Designing a minibinder against an iron hydrogenase domain protein

The target is an iron hydrogenase large subunit C-terminal domain-containing protein from Eubacteriales, and the sequence shown may be a single domain of it.

Target sequence: MVSEQNLKRILTEHQLTQVRCQEDWSGIVLKQYAELMEHADGTVADARCPEAVNLIERYNEERNLFIQVADIEPILIHCARELSARADLADGEKIITTPCRILAEQGNALELPHTRFVSWKDFFSELGESLEPAPEASPIPPGFFTGLSVPVVSLSGREDIEDYLEERSRTSEGESEDRMMSGTAGSQNIGAVIADAGRKPLLLELLYCPKGCHMGDGVR

Starting binder, 67 residues: NMSEEGYEQFLSDVLDYLRSQGYKPRLIDEEERKYGRRIFRIRLNEKKILDVIVNKKGRFIARMYEV

A model of the two together, with the target as the first chain:
């Protein structure tokens, strides 16, 4: 990550203006997750990282897990939609920087008017600048969900997510501690599963890149 | 994998259990989702709904909530 002062210098030198969203998208998205968790059928995985989502969906299919991927667009996408539609920005090209190339590809697939997604690494490369080793706090830190009233498990990096999913695959039946009870059709455990049905569902916070998105391939 | 008849039998088993517990359950919605999951939404009474989610291999979970 680059320092705030270095970023301002680089933008000024290349005749770029940093803009911010007017809507409180982080608060809106957090509220969307809170509402989702009130009616979730089981464990929910956040949808902020495309690689993490792919891994969850693979395990759901191959290991028969019950993890719901949230149908909630990331904050970055909401902000991009606002910026592409704002009348005060209509005369300019909007450049949305992303923590990884995959998210940039997904953003560009939306084909938002006069809006281009690019990873931080590729953005600085386009400007002829380097990502200096300035260990600043990430603009996308882990722990976004720590304010929710449901249990949250945070997993960073492919190996941590895979370890969790492998353990979940081996021990999910009958497991009651901090997990929902599951059963098998045709068995005698319908009553036990229904008796446990009032537990709050678990939210998985997933950041595929080690130590969160700030250490992804688009910011290193 | 669960056949349509298997899902129907499972739903019947769930409803029978709920009746044995004194509820008058009523299926109000049935939805198919990704990975062959089937969701049965069951009204237990004026205030309680039970979602039962079963997958193609017969594993299931349940979530109860109030409306």
């Amino acid at each position: 990550m680059v320092s705030e002062q270095n970023l301002k210098r680089i933008l000024t030198e290349h005749q770029l203006t940093q803009v911010r969203c007017q809507e409180d998208w982080s608060g809106i998205v957090l509220k969307q997750y809170a509402e989702l968790m009130e009616h979730a059928d089981g464990t929910v995985a956040d949808a902020r990282c495309p690689e993490a989502v792919n891994l969850i969906e693979r395990y759901n299919e191959e290991r028969n897990l019950f993890i719901q991927v949230a149908d909630i667009e990331p904050i970055l996408i909401h902000c991009a939609r606002e910026l592409s539609a704002r009348a005060d920005l209509a005369d300019g090209e909007k450049i949305i920087t992303t923590p990884c190339r995959i998210l940039a590809e997904q953003g560009n697939a939306l084909e938002l008017p006069h809006t281009r997604f690019v990873s931080w690494k590729d953005f600085f490369s386009e400007l002829g600048e380097s990502l200096e080793p300035a260990p600043e706090a990430s603009p996308i830190p882990p722990g976004f969900f720590t304010g929710l009233s449901v249990p949250v498990v945070s997993l960073s990096g492919r190996e941590d997510i895979e370890d969790y999913l492998e353990e979940r695959s081996r021990t999910s039946e009958g497991e009651s501690e901090d997990r929902m009870m599951s059963g098998t059709a045709g068995s005698q455990n319908i009553g036990a599963v229904i008796a446990d049905a009032g537990r709050k569902p678990l939210l998985l916070e997933l950041l595929y890149c080690p130590k969160g998105c700030h250490m992804g391939d688009g910011v290193r | 994998n669960m056949s349509e008849e298997g899902y129907e039998q499972f739903l019947s088993d769930v409803l029978d259990y709920l009746r044995s517990q004194g509820y008058k359950p009523r299926l109000i919605d049935e939805e198919e989702r990704k990975y062959g999951r089937r969701i049965f939404r069951i009204r237990l009474n004026e205030k309680k709904i039970l979602d039962v989610i079963v997958n193609k291999k017969g594993r299931f979970i349940a979530r109860m909530y109030e409306v």

The site spans three stretches of target helix and loop: Met37 to Gly42, Glu57 to Ile67, and roughly Ala185 to Pro201. The binder faces it with a helix and four strands. All structures and outcomes here are computed, and none comes from an experiment. Each trial mutates the binder and is compared with the reference, the best design up to that point.

Trial 1. Binder Arg59, on the fourth strand, rests on target Phe66 and hydrogen-bonds to the backbone of target Asn64. Does p.Arg59Tyr retain, exceed or fall short of the starting design's binding?

Prediction: It exceeds it and becomes the reference. Tyrosine gives up the hydrogen bond but lies against both target residues. Its ring may suit this partly aromatic surface.

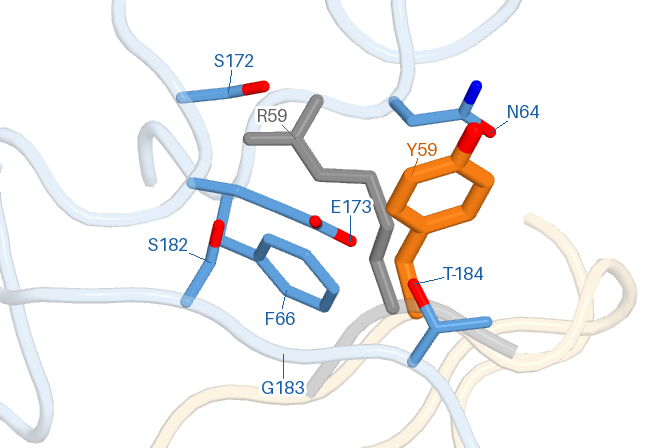
The p.Arg59Tyr mutation near target Asn64 and Phe66, with the old side chain gray, the new one orange and target residues blue. These views use one predicted model apiece and draw its polar contacts as dashes; some don't hold up in repeat predictions, and the text doesn't count them.

Trial 2. Binder Arg37, on the second strand, touches target Phe66 and hydrogen-bonds to the backbone of target Leu65, while binder Tyr59 lies against target Asn64 and Phe66. Would p.Arg37Ile with p.Tyr59Arg make a stronger or weaker binder?

Prediction: Weaker. Ile37 cannot make the hydrogen bond and only grazes Phe66. Arg59 contacts target Phe66, Ser182 and the Thr171 backbone. Losing arginine's reach at 37 may hurt, but undoing the earlier gain at 59 could also explain the drop.

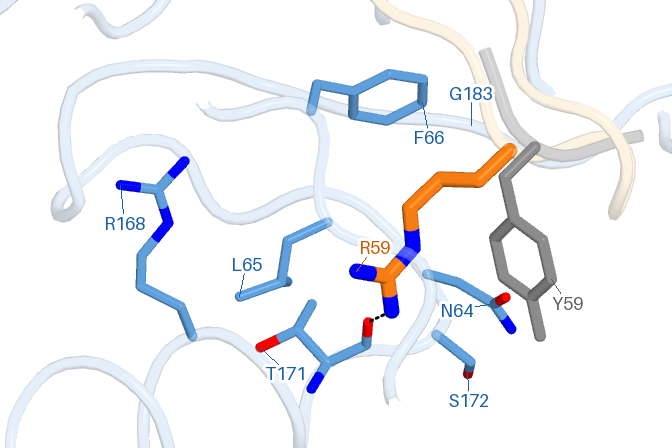
The p.Tyr59Arg mutation with target Asn64, Phe66 and Thr171.

Trial 3. On the binder's third strand, Asp51 sits against target Asp41, and Val54 brushes target Phe66. Where does p.Asp51Asn with p.Val54Ile land relative to the reference?

Prediction: Far above it, and both mutations are carried forward. Asn51 hydrogen-bonds to Asp41, while Ile54 stays at the margin of the interface. Replacing repulsion between two acids with a hydrogen bond is the likeliest reason, though neither mutation is tested alone.

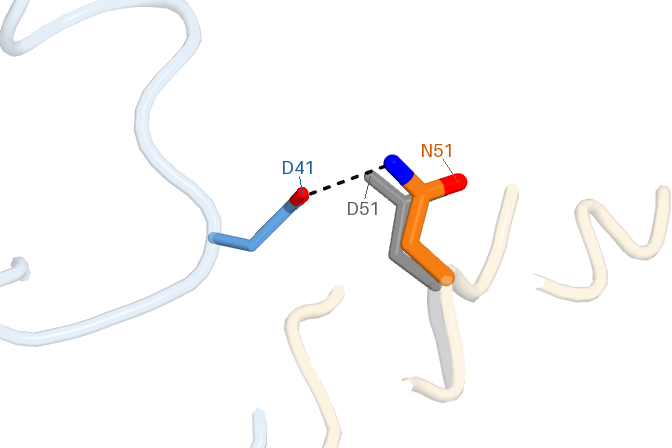
The p.Asp51Asn mutation beside target Asp41.

Trial 4. Binder Lys57, in the loop before the fourth strand, lightly touches target Glu61, Glu62 and Asn64. Does p.Lys57Thr retain, exceed or fall short of the reference's binding?

Prediction: It falls short. Threonine sits against Asn64 and hydrogen-bonds to it, but neighboring binder Lys56 loses its salt bridge to target Glu61. Positive charge near these glutamates may be worth more than the new bond.

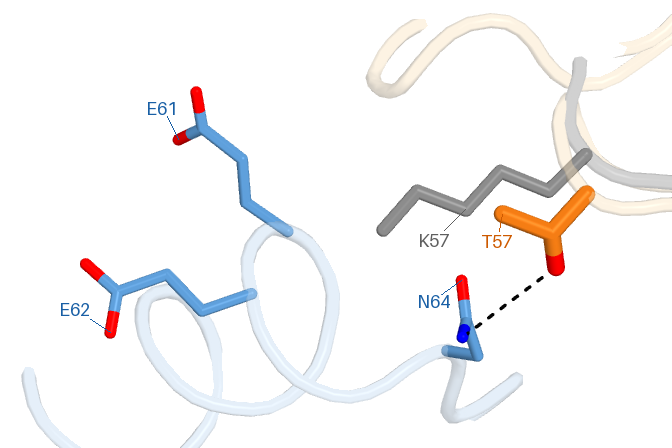
The p.Lys57Thr mutation with target Glu61, Glu62 and Asn64.

Trial 5. Binder Leu50, on the third strand, rests on target Ile194, and binder Tyr59 on target Asn64 and Phe66. Would you call the result of p.Leu50Gln with p.Tyr59Phe stronger or weaker?

Prediction: Weaker. Phe59 keeps tyrosine's contacts, but Gln50 hardly reaches Ile194, and binder Val14 and Leu18 lose contact with target Ile190 and Ile194, respectively. A polar amide probably suits this hydrophobic patch poorly, although the missing hydroxyl at 59 could contribute.

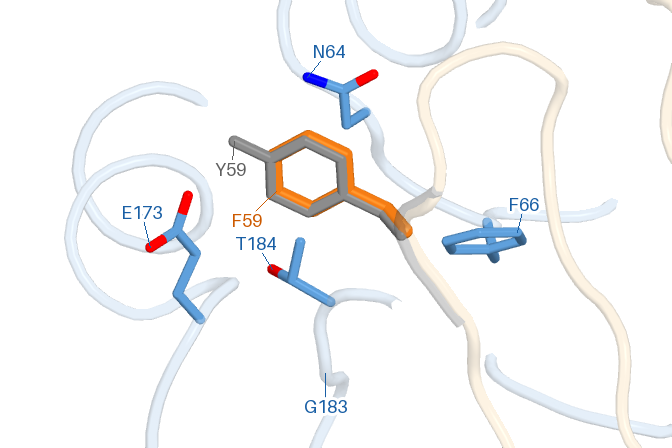
The p.Tyr59Phe mutation beside target Asn64 and Phe66.

Trial 6. Phe10, in the binder's helix, touches target Ala185, and Ile39, on its second strand, skims target Asp41. Where does p.Phe10Leu with p.Ile39Lys land?

Prediction: Above the reference, which now takes on both mutations. Leu10 has no lasting target contact, while Lys39 forms a salt bridge with Asp41. The charge pair plausibly outweighs the hydrophobic contacts lost at target Ala185 and Ile194, but the two mutations' effects cannot be separated.

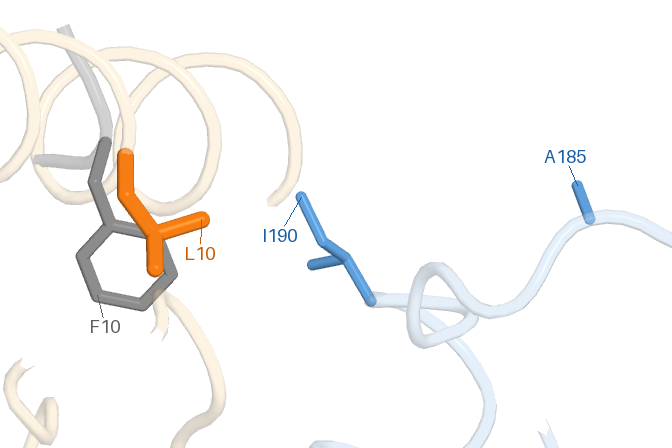
The p.Phe10Leu mutation with target Ala185 and Ile190.

Trial 7. Binder Arg37 touches target Phe66 and hydrogen-bonds to target Asn60 and the Leu65 backbone. Binder Tyr65, on the fourth strand, lies on target His39 and hydrogen-bonds to Asp41 and the backbones of His39 and Ala40. Does p.Arg37Ser with p.Tyr65Gln retain, exceed or fall short of the reference's binding?

Prediction: It falls short. Neither new residue keeps a stable target contact, the binder shifts position, and its Asn51 loses the hydrogen bond to Asp41. Both original side chains may help anchor the binder.

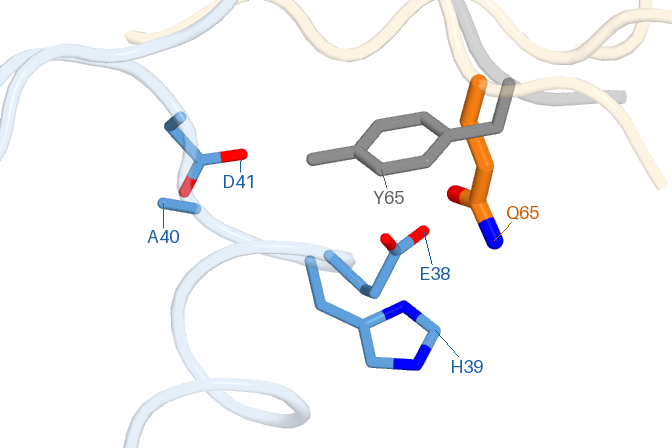
The p.Tyr65Gln mutation near target His39, Ala40 and Asp41.

Trial 8. Binder Asn55, on the third strand, touches target Phe66 and hydrogen-bonds to the target's Asn64 backbone. Binder Arg63, on the fourth, contacts target Asp41 and Pro201 and bonds to the backbones of target Met37 and Ala40. Would p.Asn55Pro with p.Arg63Lys bind more strongly or more weakly?

Prediction: Much more weakly. Pro55 only brushes Asn64, and Lys63 keeps just the Asp41 contact. Proline cannot donate a hydrogen bond and may distort the strand, though this trial alone cannot assign the loss.

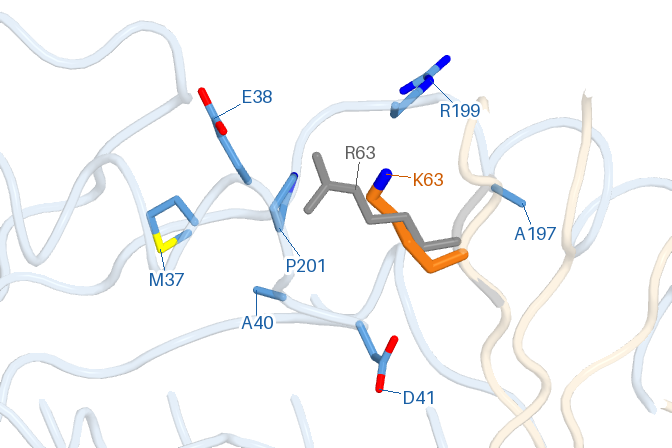
The p.Arg63Lys mutation with target Met37, Ala40, Asp41 and Pro201.

Trial 9. Binder Tyr59 now lies against target Phe66 and Gln188. Where does p.Tyr59Lys land relative to the reference?

Prediction: On par, so tyrosine stays. Lysine still touches Phe66 and reaches target Ser176 and the Ser172 backbone. A ring is evidently not essential here, and the contacts do not explain why lysine matches tyrosine when arginine did not.

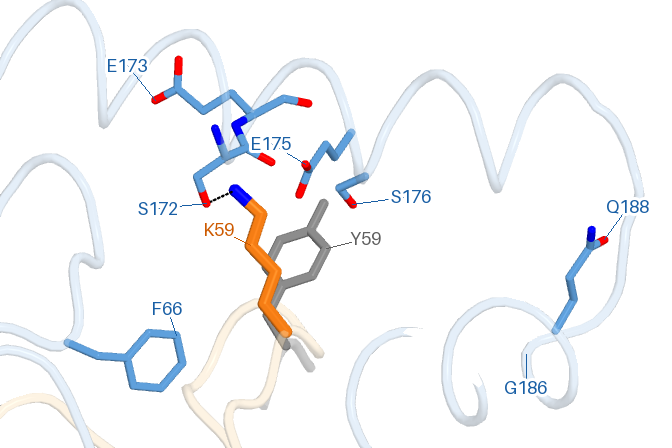
The p.Tyr59Lys mutation with target Phe66, Ser172, Ser176 and Gln188.

Trial 10. Binder Lys34, on the first strand, forms a salt bridge with target Glu57, and binder Asn51 hydrogen-bonds to target Asp41. Does p.Lys34Asn with p.Asn51Gly retain, exceed or fall short of the reference's binding?

Prediction: It falls far short. Both positions lose their hold on the target, and a new salt bridge from binder Arg33 to Asp41 does not make up for it. Two target acids each lose a partner, and glycine may also loosen the strand. Either mutation could be responsible.

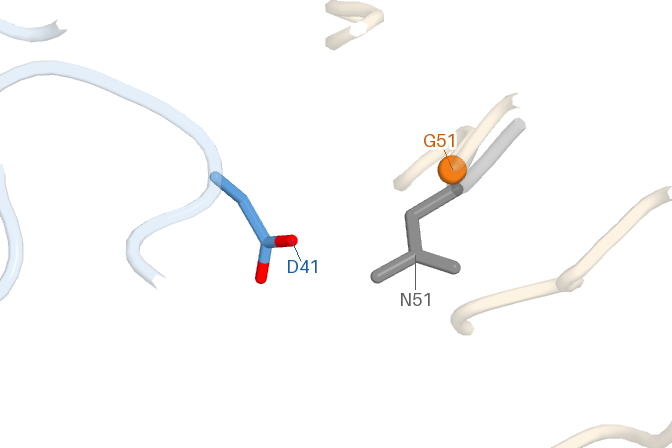
The p.Asn51Gly mutation beside target Asp41.

Trial 11. Binder Arg63 bonds to the target backbone at Met37 and Ala40 and touches Asp41 and Pro201. Would p.Arg63Lys on its own be stronger or weaker?

Prediction: Neither; it is comparable, and the reference is unchanged. Lysine keeps only the Asp41 contact, so a positive charge nearby may be enough. This points to Pro55, alone or in combination, as the source of the large loss in trial 8.

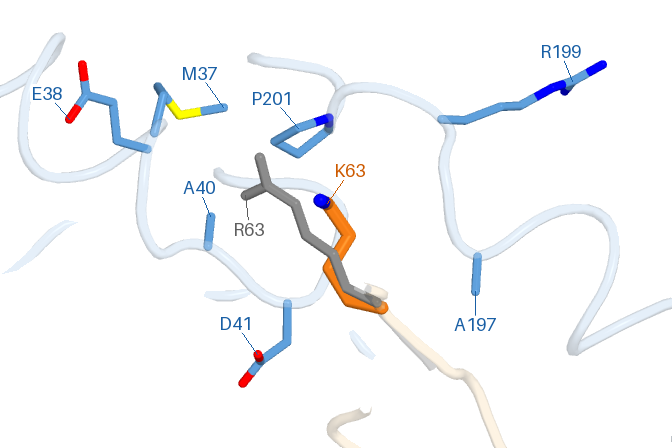
The p.Arg63Lys mutation among target Met37, Ala40, Asp41 and Pro201.

Trial 12. In the current reference, binder Leu50 only grazes target Ile194 and Ala197. Where does p.Leu50His land?

Prediction: Below the reference. Histidine makes fuller contact with both, yet binder Val14 parts from target Ile190 and binder Arg63 loses its bond to the target's Met37 backbone. A rigid, polar ring may fit here at its neighbors' expense.

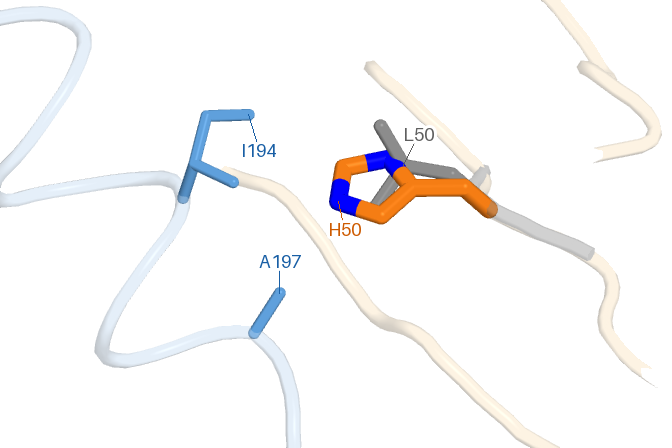
The p.Leu50His mutation with target Ile194 and Ala197.

Trial 13. Starting again from binder Leu50 and its light contact with target Ile194 and Ala197, does p.Leu50Tyr retain, exceed or fall short of the reference's binding?

Prediction: It falls far short. Tyrosine presses on both residues, but binder Tyr35 loses its contacts with target Glu57, Asn60 and Glu61. The bulky ring may tilt the binder enough to disturb another part of the interface.

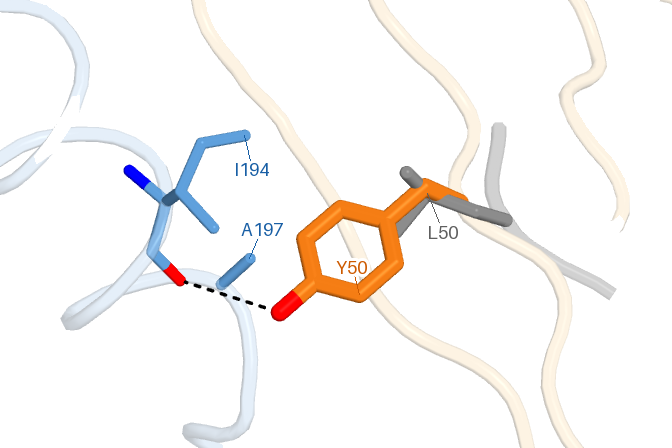
The p.Leu50Tyr mutation with target Ile194 and Ala197.

Trial 14. Binder Phe60, on the fourth strand, lies against target Gln188, Ile190 and Val193, and its backbone hydrogen-bonds to Gln188. Would p.Phe60Leu give a stronger or weaker binder?

Prediction: Neither; the two are about equal, and phenylalanine stays. Leucine keeps only the Val193 contact, but binder Leu18 and Leu50 settle onto target Ile194. These hydrophobic contacts may offset what is lost.

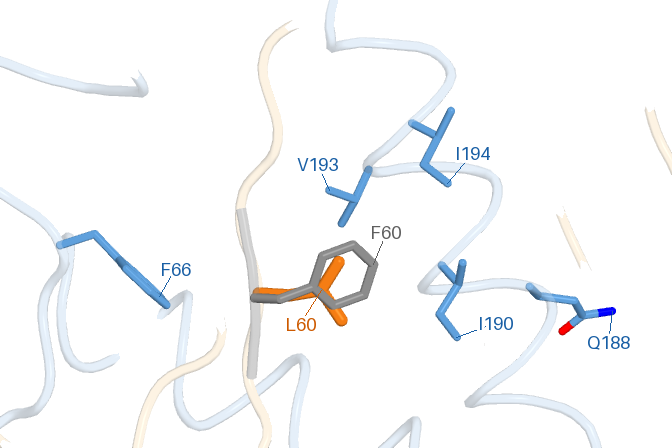
The p.Phe60Leu mutation with target Gln188, Ile190, Val193 and Ile194.

Trial 15. Binder Arg37 engages target Asn60, Leu65 and Phe66, while binder Ala62, on the fourth strand, lightly touches target Asp41, Val193, Ile194 and Ala197. Where does p.Arg37Val with p.Ala62Trp land?

Prediction: Far below the reference. Val37 has no persistent target contact, Trp62 reaches target Ile190, and the binder sits differently. Tryptophan may be too large for alanine's space, but the loss of Arg37's hydrogen bonds could matter as much.

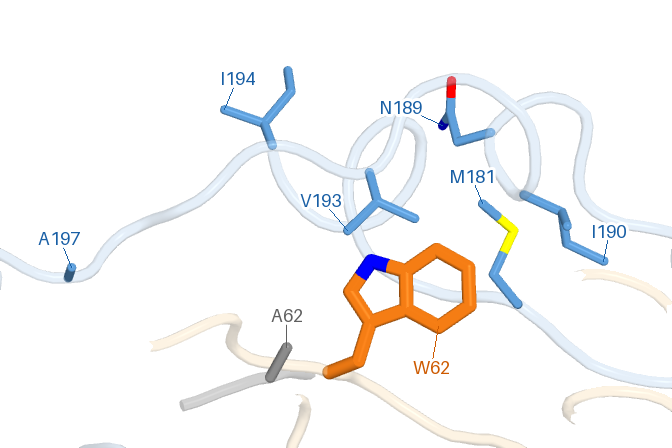
The p.Ala62Trp mutation with target Ile190, Val193, Ile194 and Ala197.

The best design overall comes from trial 6 and carries p.Phe10Leu, p.Ile39Lys, p.Asp51Asn, p.Val54Ile and p.Arg59Tyr. It is predicted to bind far better than the start, and its interface is modelled with confidence.

Final binder: NMSEEGYEQLLSDVLDYLRSQGYKPRLIDEEERKYGRRKFRIRLNEKKILNVIINKKGYFIARMYEV

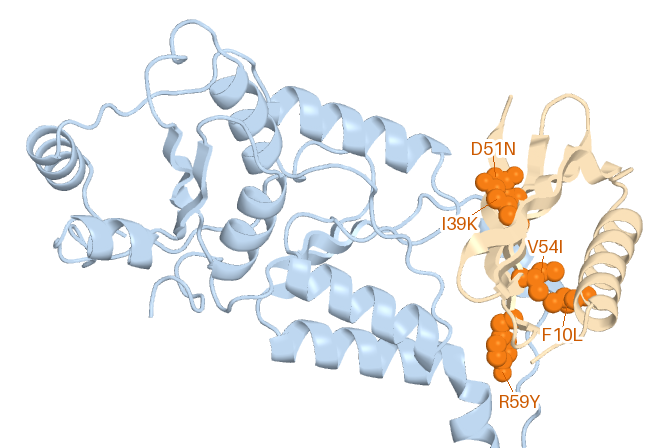
The whole final complex, with the target pale blue, the binder pale orange and side chains that differ from the start as orange spheres.

What does this target want from a binder? The predictions favor hydrogen-bond donors and positive charge around target Asp41, supplied by binder Asn51, Lys39, Tyr65 and either arginine or lysine at 63. Along the target's Glu57 to Phe66 stretch, they favor keeping binder Lys34, Tyr35, Arg37, Asn55 and Lys57, with tyrosine or lysine at 59. Every variant lacking Arg37 fares worse, though each carries a second mutation.

Against the target helix bearing Ile190, Val193 and Ile194, the predictions favor hydrophobic surface that fits without crowding: binder Val14 and Tyr17, leucine at 50, and phenylalanine or leucine at 60. They argue against histidine or tyrosine at binder position 50 and threonine at 57. Less certainly, because the evidence comes from paired mutations, they also disfavor an acid or glycine at 51, glutamine at 50, proline at 55 and tryptophan at 62.